The target is a bacterial YdeI/OmpD-associated family protein.

Target sequence (residues written without a prefix): MRKKSVLTLPTNLRNVLIQEDVLAAYEARPFYQRNDYIQWIAGAKRVETANKRIAQMVEELRSGNIYMNMAYNRGKD

Starting antibody Fv (heavy chain H:, light chain L:, each numbered sequentially): VH: EVQLVESGAEVKKPGSSVKVSCKASGGTSNDYSISWVRQAPGQGLEWMGRIRVIYDIKRYAQKFQGRVTITADESTSTAYMELSSLRSEDTAVYYCARRDLDTDNSPKEYWGQGTTVTVSS VL: QSALTQPASVSGSLGQSVTISCTGTSSDLAHLRLVSWYQQHPGKAPNLMIYDSTRASGVSNRFSGSKSGNTASLTISGLQAEDEADYYCSSLLSGGLRVFGGGTKLTVL

Here is the predicted structure of the unmutated complex.
């Protein structure tokens, strides 16, 4: 069952998305993807893993049609 | 307070490469970006690219894509910019600039003293 | 030709206010974002004055920045001799790139 609300972007992550010009792309994603990105990054056990997940999130948002290494059909969710 | 010291002036021939270093001292931030900006004699500032060091996210201005490589070595607090296939129009002062990104304070950006690169035959 | 247009020069008398404009000339710059202003004295590195409408650390409250749509402005009030310098705007571009304006020479009369 999909969540009705979106988890709040942590301040440091929001700063990255603004600097990389992908905040609007993030906000255009369906709620489940937005929440999943936050949880995925927060769930990393090591700082290096969290940093790699942030870098991957940024690149996927730049592409516009990838979600955690899977193709995403924009505008259907 | 962060201080940035760049490597010394260089004289290069066309077709060669230059690698400028930018060493930071005094910084304690875990999350920072290093940008490279050049200024040809009598001209304005030209943004070349940036690295956000902790994420290894690199961005290059379109004009320099394919000729510029920006890297950082966190263990030595040193960033590098390498520009290849040099031409006379690459003669400029090359600045590094650091922005610490894990602070709540008013924005502060630290600049190196600039490295003069002269490209002539 | 920079994608951010600034006047080549502006001047003002001591104690007056001046405004330096910065205008985007492309669709990528129709809404300026993360605008920065830099001051550069001859022979020196640039110095950050304003980032995203916030004054940088140590910068006098005589300096203020604003933006609307494709245009940003730097206003310097109570003009002093040391304000004579070159001023550059910078804006975020698509893909997380940046661009500088062409620069404005401020002369204090």
């Amino acid at each position: 069952m999909r969540k009705k609300s979106v988890l709040t972007l942590p301040t440091n992550l929001r700063n990255v998305l603004i600097q990389e010009d992908v905040l609007a792309a993030y906000e255009a994603r369906p709620f489940y993807q937005r929440n999943d990105y936050i949880q995925w990054i927060a769930g990393a056990k090591r700082v290096e893993t969290a940093n790699k997940r942030i870098a991957q999130m940024v690149e996927e948002l730049r592409s516009g049609n990838i979600y955690m290494n899977m193709a995403y059909n924009r505008g259907k969710d | 307070e962060v201080q940035l010291v760049e490597s010394g002036a260089e004289v290069k021939k066309p077709g060669s490469s230059v690698k400028v270093s930018c060493k930071a001292s005094g910084g304690t931030s875990n999350d920072y970006s290093i940008s490279w900006v050049r200024q040809a004699p009598g001209q304005g500032l030209e943004w070349m690219g940036r690295i956000r060091v902790i994420y290894d996210i690199k961005r290059y201005a379109q004009k320099f894509q394919g000729r510029v490589t920006i890297t950082a070595d966190e263990s030595t607090s040193t960033a590098y910019m390498e520009l290849s296939s040099l031409r006379s129009e690459d003669t400029a002062v090359y600045y590094c600039a650091r922005r610490d990104l894990d602070t709540d304070n008013s924005p502060k950006e630290y600049w190196g003293q600039g490295t003069t690169v002269t490209v002539s035959s | 030709q920079s994608a951010l247009t600034q006047p080549a020069s502006v001047s003002g008398s001591l104690g007056q206010s001046v405004t330096i404009s910065c205008t985007g000339t492309s669709s990528d710059l129709a809404h300026l974002r993360l605008v920065s202003w830099y001051q550069q004295h001859p022979g020196k590195a640039p110095n950050l004055m304003i980032y995203d409408s916030t004054r940088a650390s140590g910068v006098s409250n005589r300096f203020s920045g604003s933006k609307s749509g494709n245009t940003a402005s730097l206003t310097i009030s109570g003009l002093q001799a040391e304000d004579e310098a070159d001023y550059y705007c910078s804006s975020l571009l698509s893909g997380g790139l940046r661009v500088f304006g062409g620069g404005t020479k401020l002369t204090v009369l």

All structures and binding outcomes here are computed predictions, not measurements.

## Design 1

H:I34M changes a residue with no steady target contact, while H:I54K and L:L34G replace side chains resting on the target's N51 and I18. Against the starting design, the variant is predicted to bind far more weakly. No reliable complex emerges. Lost hydrophobic packing may contribute, and the start remains the working design.

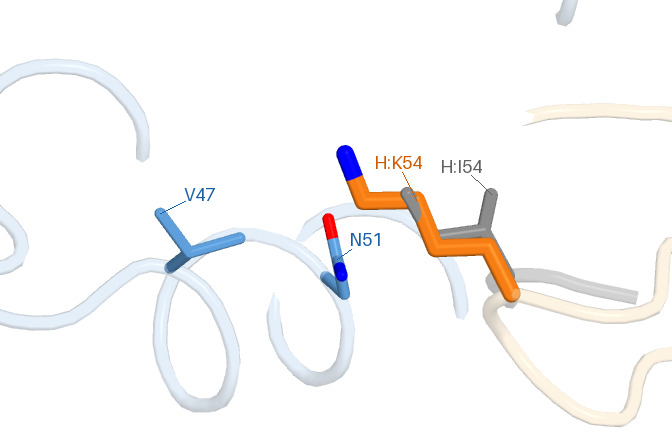
H:I54K near V47 and N51, overlaid on the earlier pose, with the old side chain gray, the new one orange and target residues blue. Here and below, any dashes link polar atoms that lie close in one sampled model; the description keeps to bonds found in a majority of the models.

## Design 2

H:R50N and H:R59K replace two arginines paired with E20. The first also touches Q19, and the second pairs with E59 but lies against the positive R62. H:I57M changes a contact with E20, A55 and V58.

Calculations indicate that the set favors complex formation, and it becomes the working design. H:N50 loses contact, H:M57 packs as before, and H:K59 and now H:R52 pair with E20. Less repulsion from R62 may contribute.

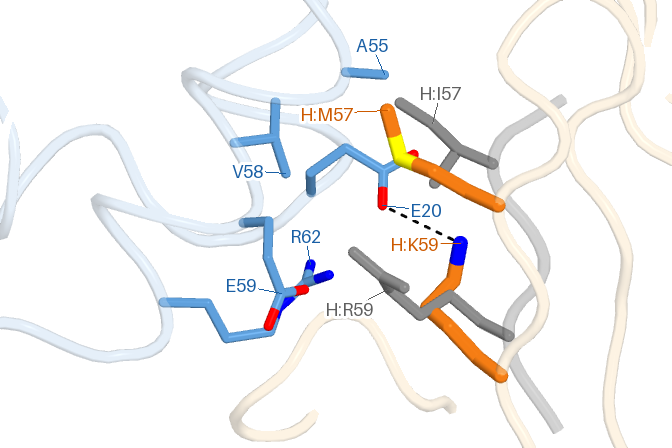
H:I57M and H:R59K with E20, A55, V58, E59 and R62.

## Design 3

H:Y55L replaces a ring lying on V16, N51, I54 and A55. H:M57I restores isoleucine against E20, A55 and V58, and L:L92M changes a D21 contact. Together they help predicted binding and are carried forward.

H:L55 keeps N51 and I54, H:I57 keeps E20 and V58, and L:M92 stays on D21. A regained hydrogen bond from the L:G95 backbone to D21 may offset the reduced packing.

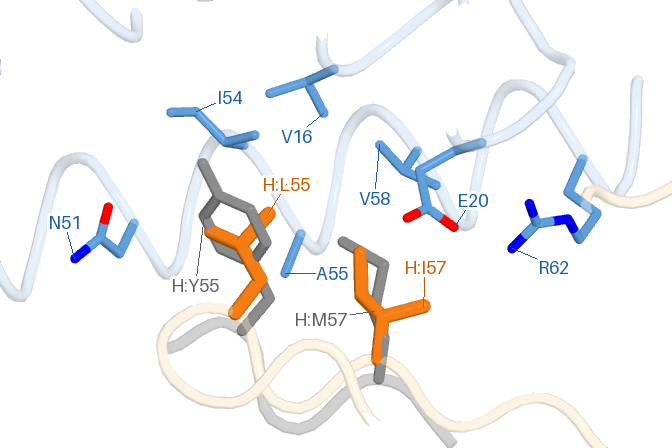
H:Y55L and H:M57I with V16, E20, N51, I54 and V58.

## Design 4

H:R52S replaces the arginine touching V16, Q19 and E20, and H:L55F the leucine on N51 and I54. L:R33Y removes a salt-bridge partner of D21, and L:G95D alters a glycine whose backbone bonds to D21 and R62.

This variant is modelled as a far weaker binder than the working design, without a dependable pose. With H:N50 present, neither H:50 nor H:52 offers E20 an arginine, one plausible cause.

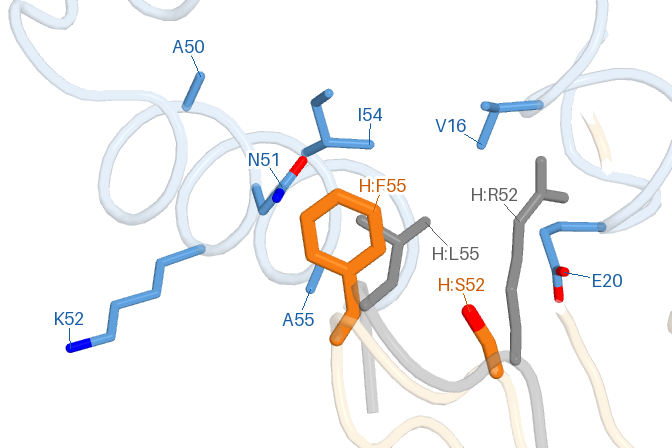
H:L55F and H:R52S overlaid on the earlier pose, near V16, E20, N51 and I54.

## Design 5

H:R52H replaces the same arginine, while L:S94G and L:G96N change residues grazing D21 and the Q19–D21 stretch, respectively. Compared with the working design, predicted binding is far weaker.

H:H52 keeps only V16, and H:K59 also loses its salt bridge to E20. A new hydrogen bond from L:N96 to E20 seems a poor substitute for two charge pairs.

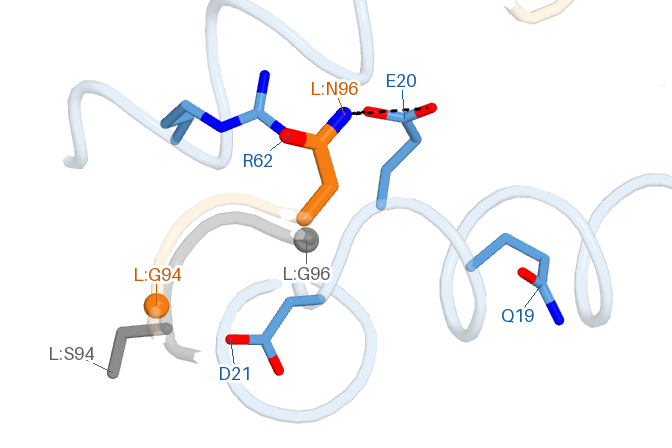
L:G96N and L:S94G with Q19, E20, D21 and R62.

## Design 6

H:R52G removes the side chain spanning V16, Q19 and E20, H:K59R swaps another E20 partner, and L:S94G trims a marginal D21 contact. Calculations strongly disfavor this complex and leave its pose uncertain. Arginine at H:59 apparently cannot cover for having none at H:50 or H:52.

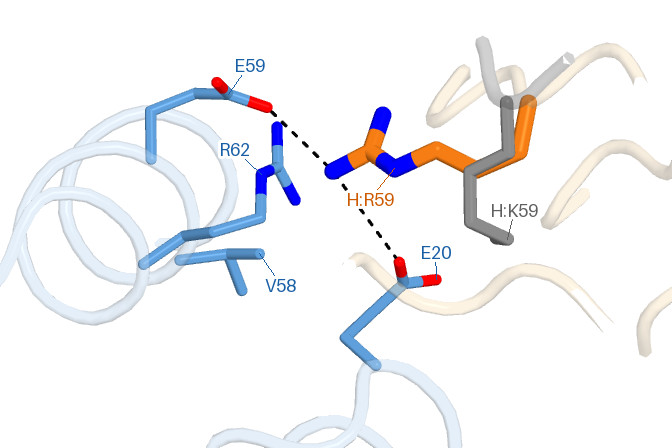
H:K59R with E20, V58, E59 and R62.

## Design 7

H:I54Q, H:L55V and H:I57N alter a hydrophobic patch facing N51, I54, E20 and V58, and L:R33N replaces the arginine paired with D21. The changes badly hurt predicted binding.

The pose shifts. H:N57 hydrogen-bonds to E20, but H:V55 leaves N51 and I54, L:N33 loses D21, and the H:K59 salt bridge breaks. Reduced packing and lost charge pairing probably both matter.

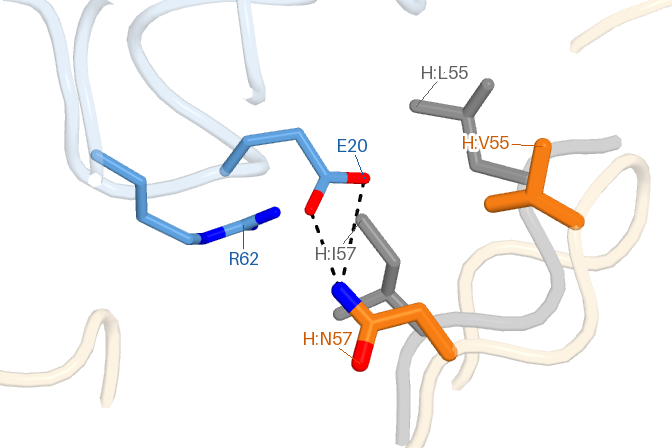
H:I57N and H:L55V near E20 and R62, with the old binder overlaid on the new pose.

## Design 8

H:K59R changes an E20 partner, L:L34D the leucine on I18, and L:M92L and L:S94D a close and a faint contact with D21. The variant is predicted to be a far weaker binder than the working design.

It docks differently, with L:D34 bonding to the target backbone from V22 to A25, L:D94 pairing with R74, H:R59 with E59, and L:L92 touching R62. Added negative charge near D21 may disfavor the original arrangement.

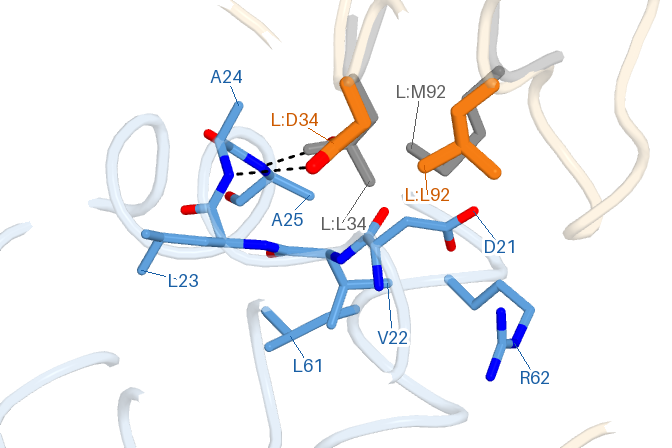
L:L34D and L:M92L near D21–A25 and R62, with the old binder overlaid on the new pose.

## Design 9

H:L55V shortens the side chain on N51 and I54. L:R33L replaces the charged partner of D21, L:L34T the I18 contact, and L:L93F a residue skimming D21. Relative to the working design, modelled binding is much weaker.

In a different pose, H:V55 loses contact, L:L33 meets R62 and L:T34 bonds to the D21 backbone. The old D21 and I18 contacts may help orient the light chain.

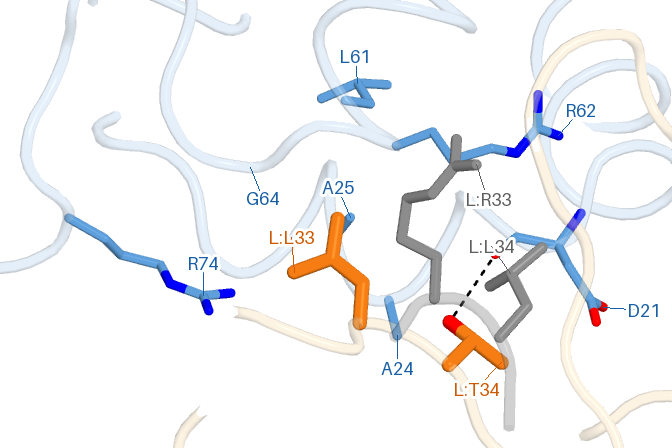
L:L34T and L:R33L near D21 and R62, with the old binder overlaid on the new pose.

## Design 10

H:N50R restores arginine at a position currently out of contact, while H:R52A removes the one on V16, Q19 and E20. H:L55Y changes the contact with N51 and I54, and H:K59R an E20 partner. Calculations indicate that the combination favors complex formation, and it becomes the working design.

H:R50 pairs with E20 and bonds to the Q19 backbone, H:A52 only brushes Q19, and H:R59 holds E20 despite nearby R62. H:Y55 adds V16 packing and a hydrogen bond to N12. Further bonds join H:D31 to N12, H:S33 to Q19 and the H:L101 backbone to N15. With H:R50 serving E20, a small H:52 may let this target helix settle closer.

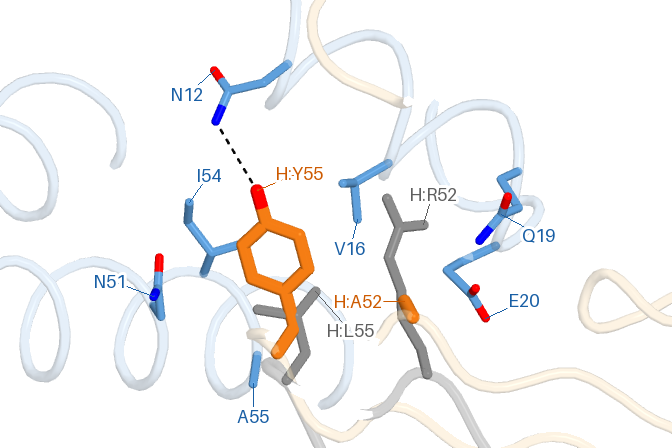
H:L55Y and H:R52A with N12, V16, Q19, E20, N51 and I54.

## Design 11

H:D31N and H:D104G replace aspartates hydrogen-bonded to N12 and T11, and H:I54K changes the residue on N51. The set hurts predicted binding.

H:K54 still touches N51, but H:G104 loses T11, and neither H:N31 nor H:Y55 bonds to N12. The thinner hydrogen-bond network is a likely cause.

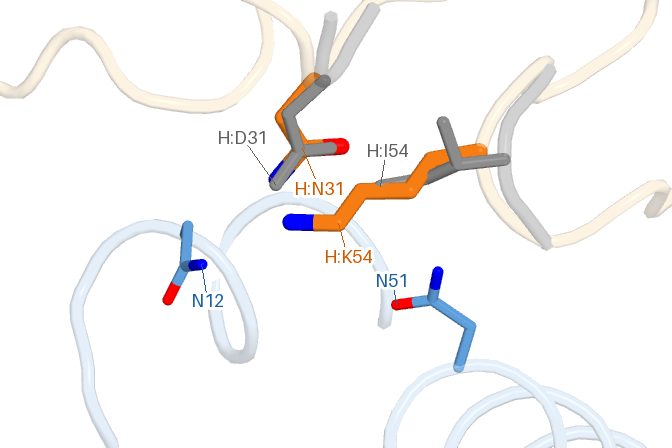
H:I54K and H:D31N with N12 and N51.

## Design 12

H:D31N changes a partner of N12, H:R50T that of Q19 and E20, and H:L101Q a contact with N15. L:G96V enlarges a glycine grazing Q19–D21. The variant is expected to be a far weaker binder than the working design. No trustworthy pose results, though arginine is again missing from both H:50 and H:52, a possible cause.

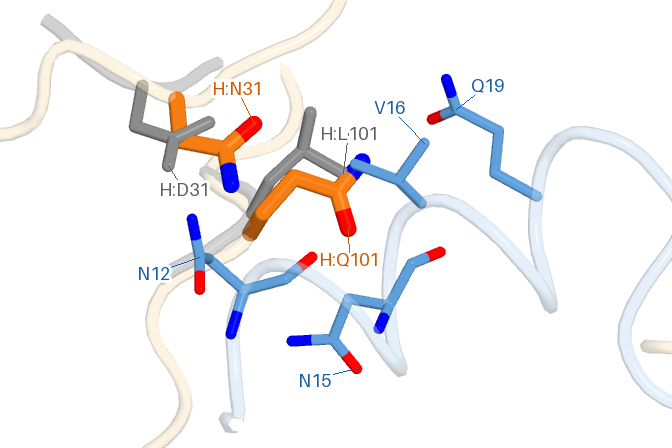
H:L101Q and H:D31N overlaid on the earlier pose, near N12, N15, V16 and Q19.

## Design 13

H:I57K puts a charge where isoleucine meets E20, A55 and V58. H:R59A removes the arginine touching E20 and R62, and L:S94H changes a faint D21 contact. Against the working design, predicted binding is far weaker.

The pose is unresolved. Burying lysine against nonpolar residues while giving up a salt bridge could be costly.

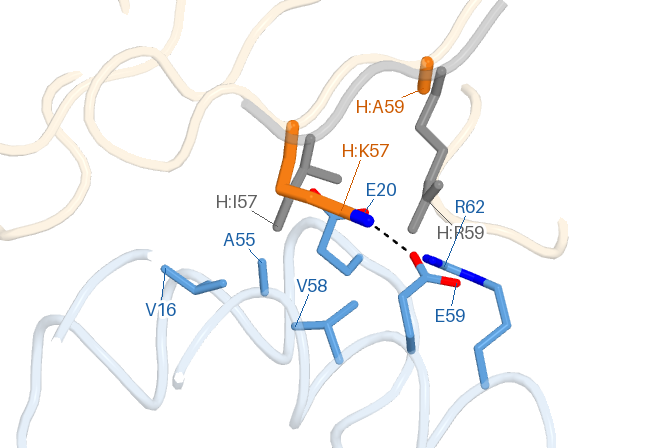
H:I57K and H:R59A with E20, A55, V58 and R62.

## Design 14

H:R50Y replaces the arginine on Q19 and E20, H:Y55F removes the hydroxyl of the tyrosine bonded to N12, and L:Y51R changes a framework residue grazing I18. Calculations indicate that these replacements strongly disfavor complex formation.

H:F55 keeps its packing, L:R51 makes no steady contact, and H:Y50 hydrogen-bonds to E20. Both E20 salt bridges and both N12 bonds disappear, which probably explains the decline.

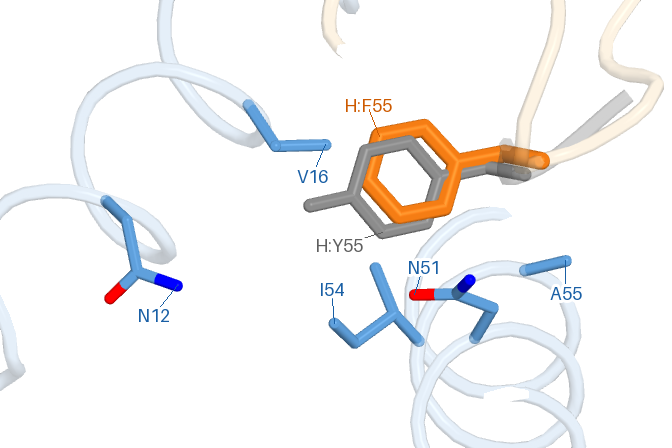
H:Y55F with N12, V16, N51, I54 and A55.

## Design 15

H:R50T replaces the same arginine, H:Y55R the tyrosine on N12, V16, N51 and I54, and H:D104E the partner of T11. The changes greatly hurt modelled binding.

H:E104 retains T11 and H:R55 retains the packing, so suspicion falls on the missing N12 bond and on H:T50, which holds neither Q19 nor E20.

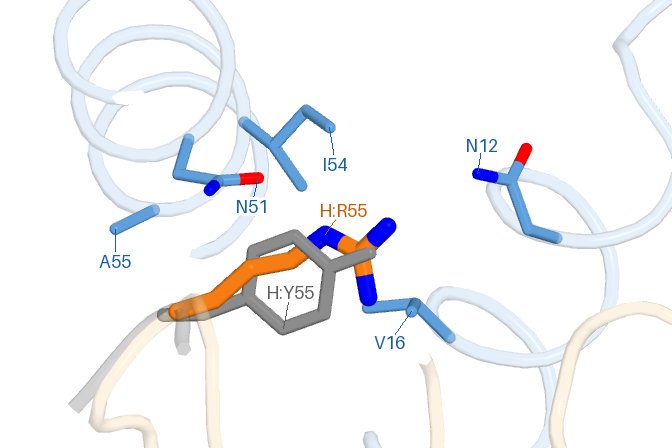
H:Y55R with N12, V16, N51, I54 and A55.

## Design 16

H:Y55M replaces that tyrosine again, L:L34Y enlarges the residue on I18, and L:L93K changes one barely reaching D21. The variant is predicted to be a far weaker binder than the working design.

H:M55 loses the N12 bond, but packing persists. The contacts do not explain so large a drop.

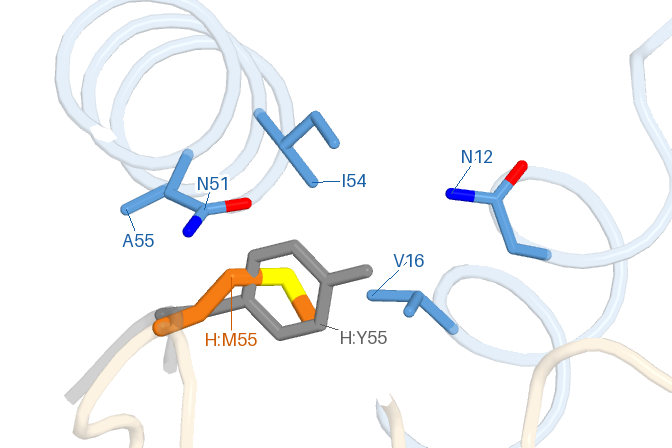
H:Y55M with N12, V16, N51, I54 and A55.

## Design 17

H:I54V and L:L34H change the contacts with N51 and I18, H:R59L replaces the arginine on E20 and R62, and L:S94M alters a residue skimming D21. Versus the working design, the variant is computed to bind more weakly.

The other three positions keep their contacts, but H:L59 cannot form the E20 salt bridge, the likeliest cost.

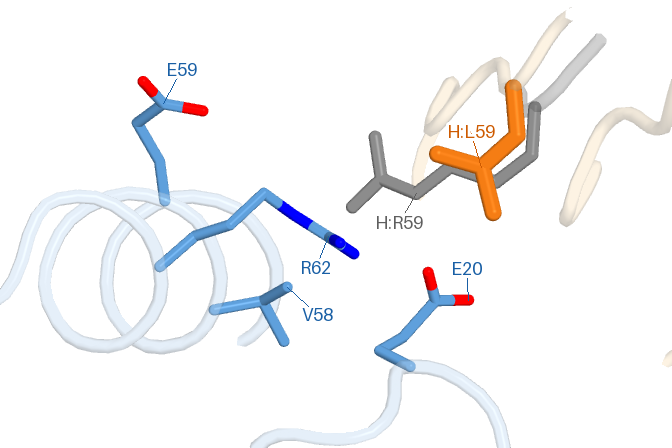
H:R59L with E20, V58, E59 and R62.

## What the target wants

The best predicted binder overall is design 10: VH: EVQLVESGAEVKKPGSSVKVSCKASGGTSNDYSISWVRQAPGQGLEWMGRIAVIYDIKRYAQKFQGRVTITADESTSTAYMELSSLRSEDTAVYYCARRDLDTDNSPKEYWGQGTTVTVSS VL: QSALTQPASVSGSLGQSVTISCTGTSSDLAHLRLVSWYQQHPGKAPNLMIYDSTRASGVSNRFSGSKSGNTASLTISGLQAEDEADYYCSSMLSGGLRVFGGGTKLTVL

Its predicted binding is far better than that of the start, although it differs only by H:R52A and L:L92M. Neither replacement is tested alone.

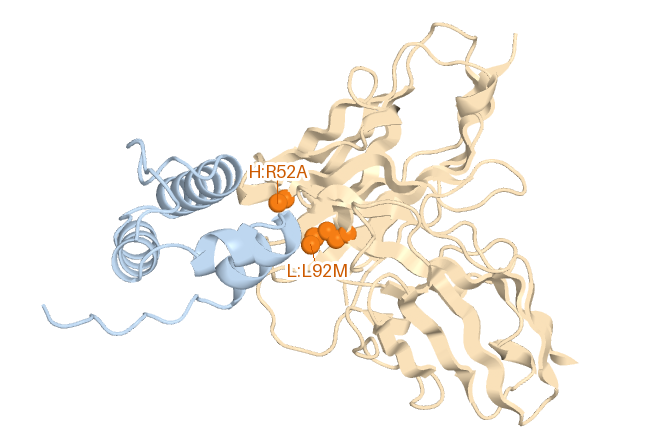
The final complex, with the target pale blue, the binder pale orange and side chains differing from the start as orange spheres.

Since every design combines replacements, preferences at single positions are inferences. The predictions favor positive partners for the target's E20 and D21: H:R50 and H:R59 for the first, and L:R33 for the second, supported by L:M92 and the L:G95 backbone. Alanine suits H:52 when H:50 is arginine.

They also favor hydrophobic side chains at H:54 on N51, H:57 on A55 and V58, and L:34 on I18. Leucine is workable at H:55, but tyrosine can cover V16, N51 and I54 while bonding to N12. Hydrogen bonds from H:D104 to T11, H:D31 to N12, H:S33 to Q19, and the H:L101 and H:T103 backbones to N15 complete the interface.

The predictions disfavor combinations that leave neither H:50 nor H:52 as arginine, remove the positive charge at H:59 or L:33, or put polar side chains at H:57 or L:34.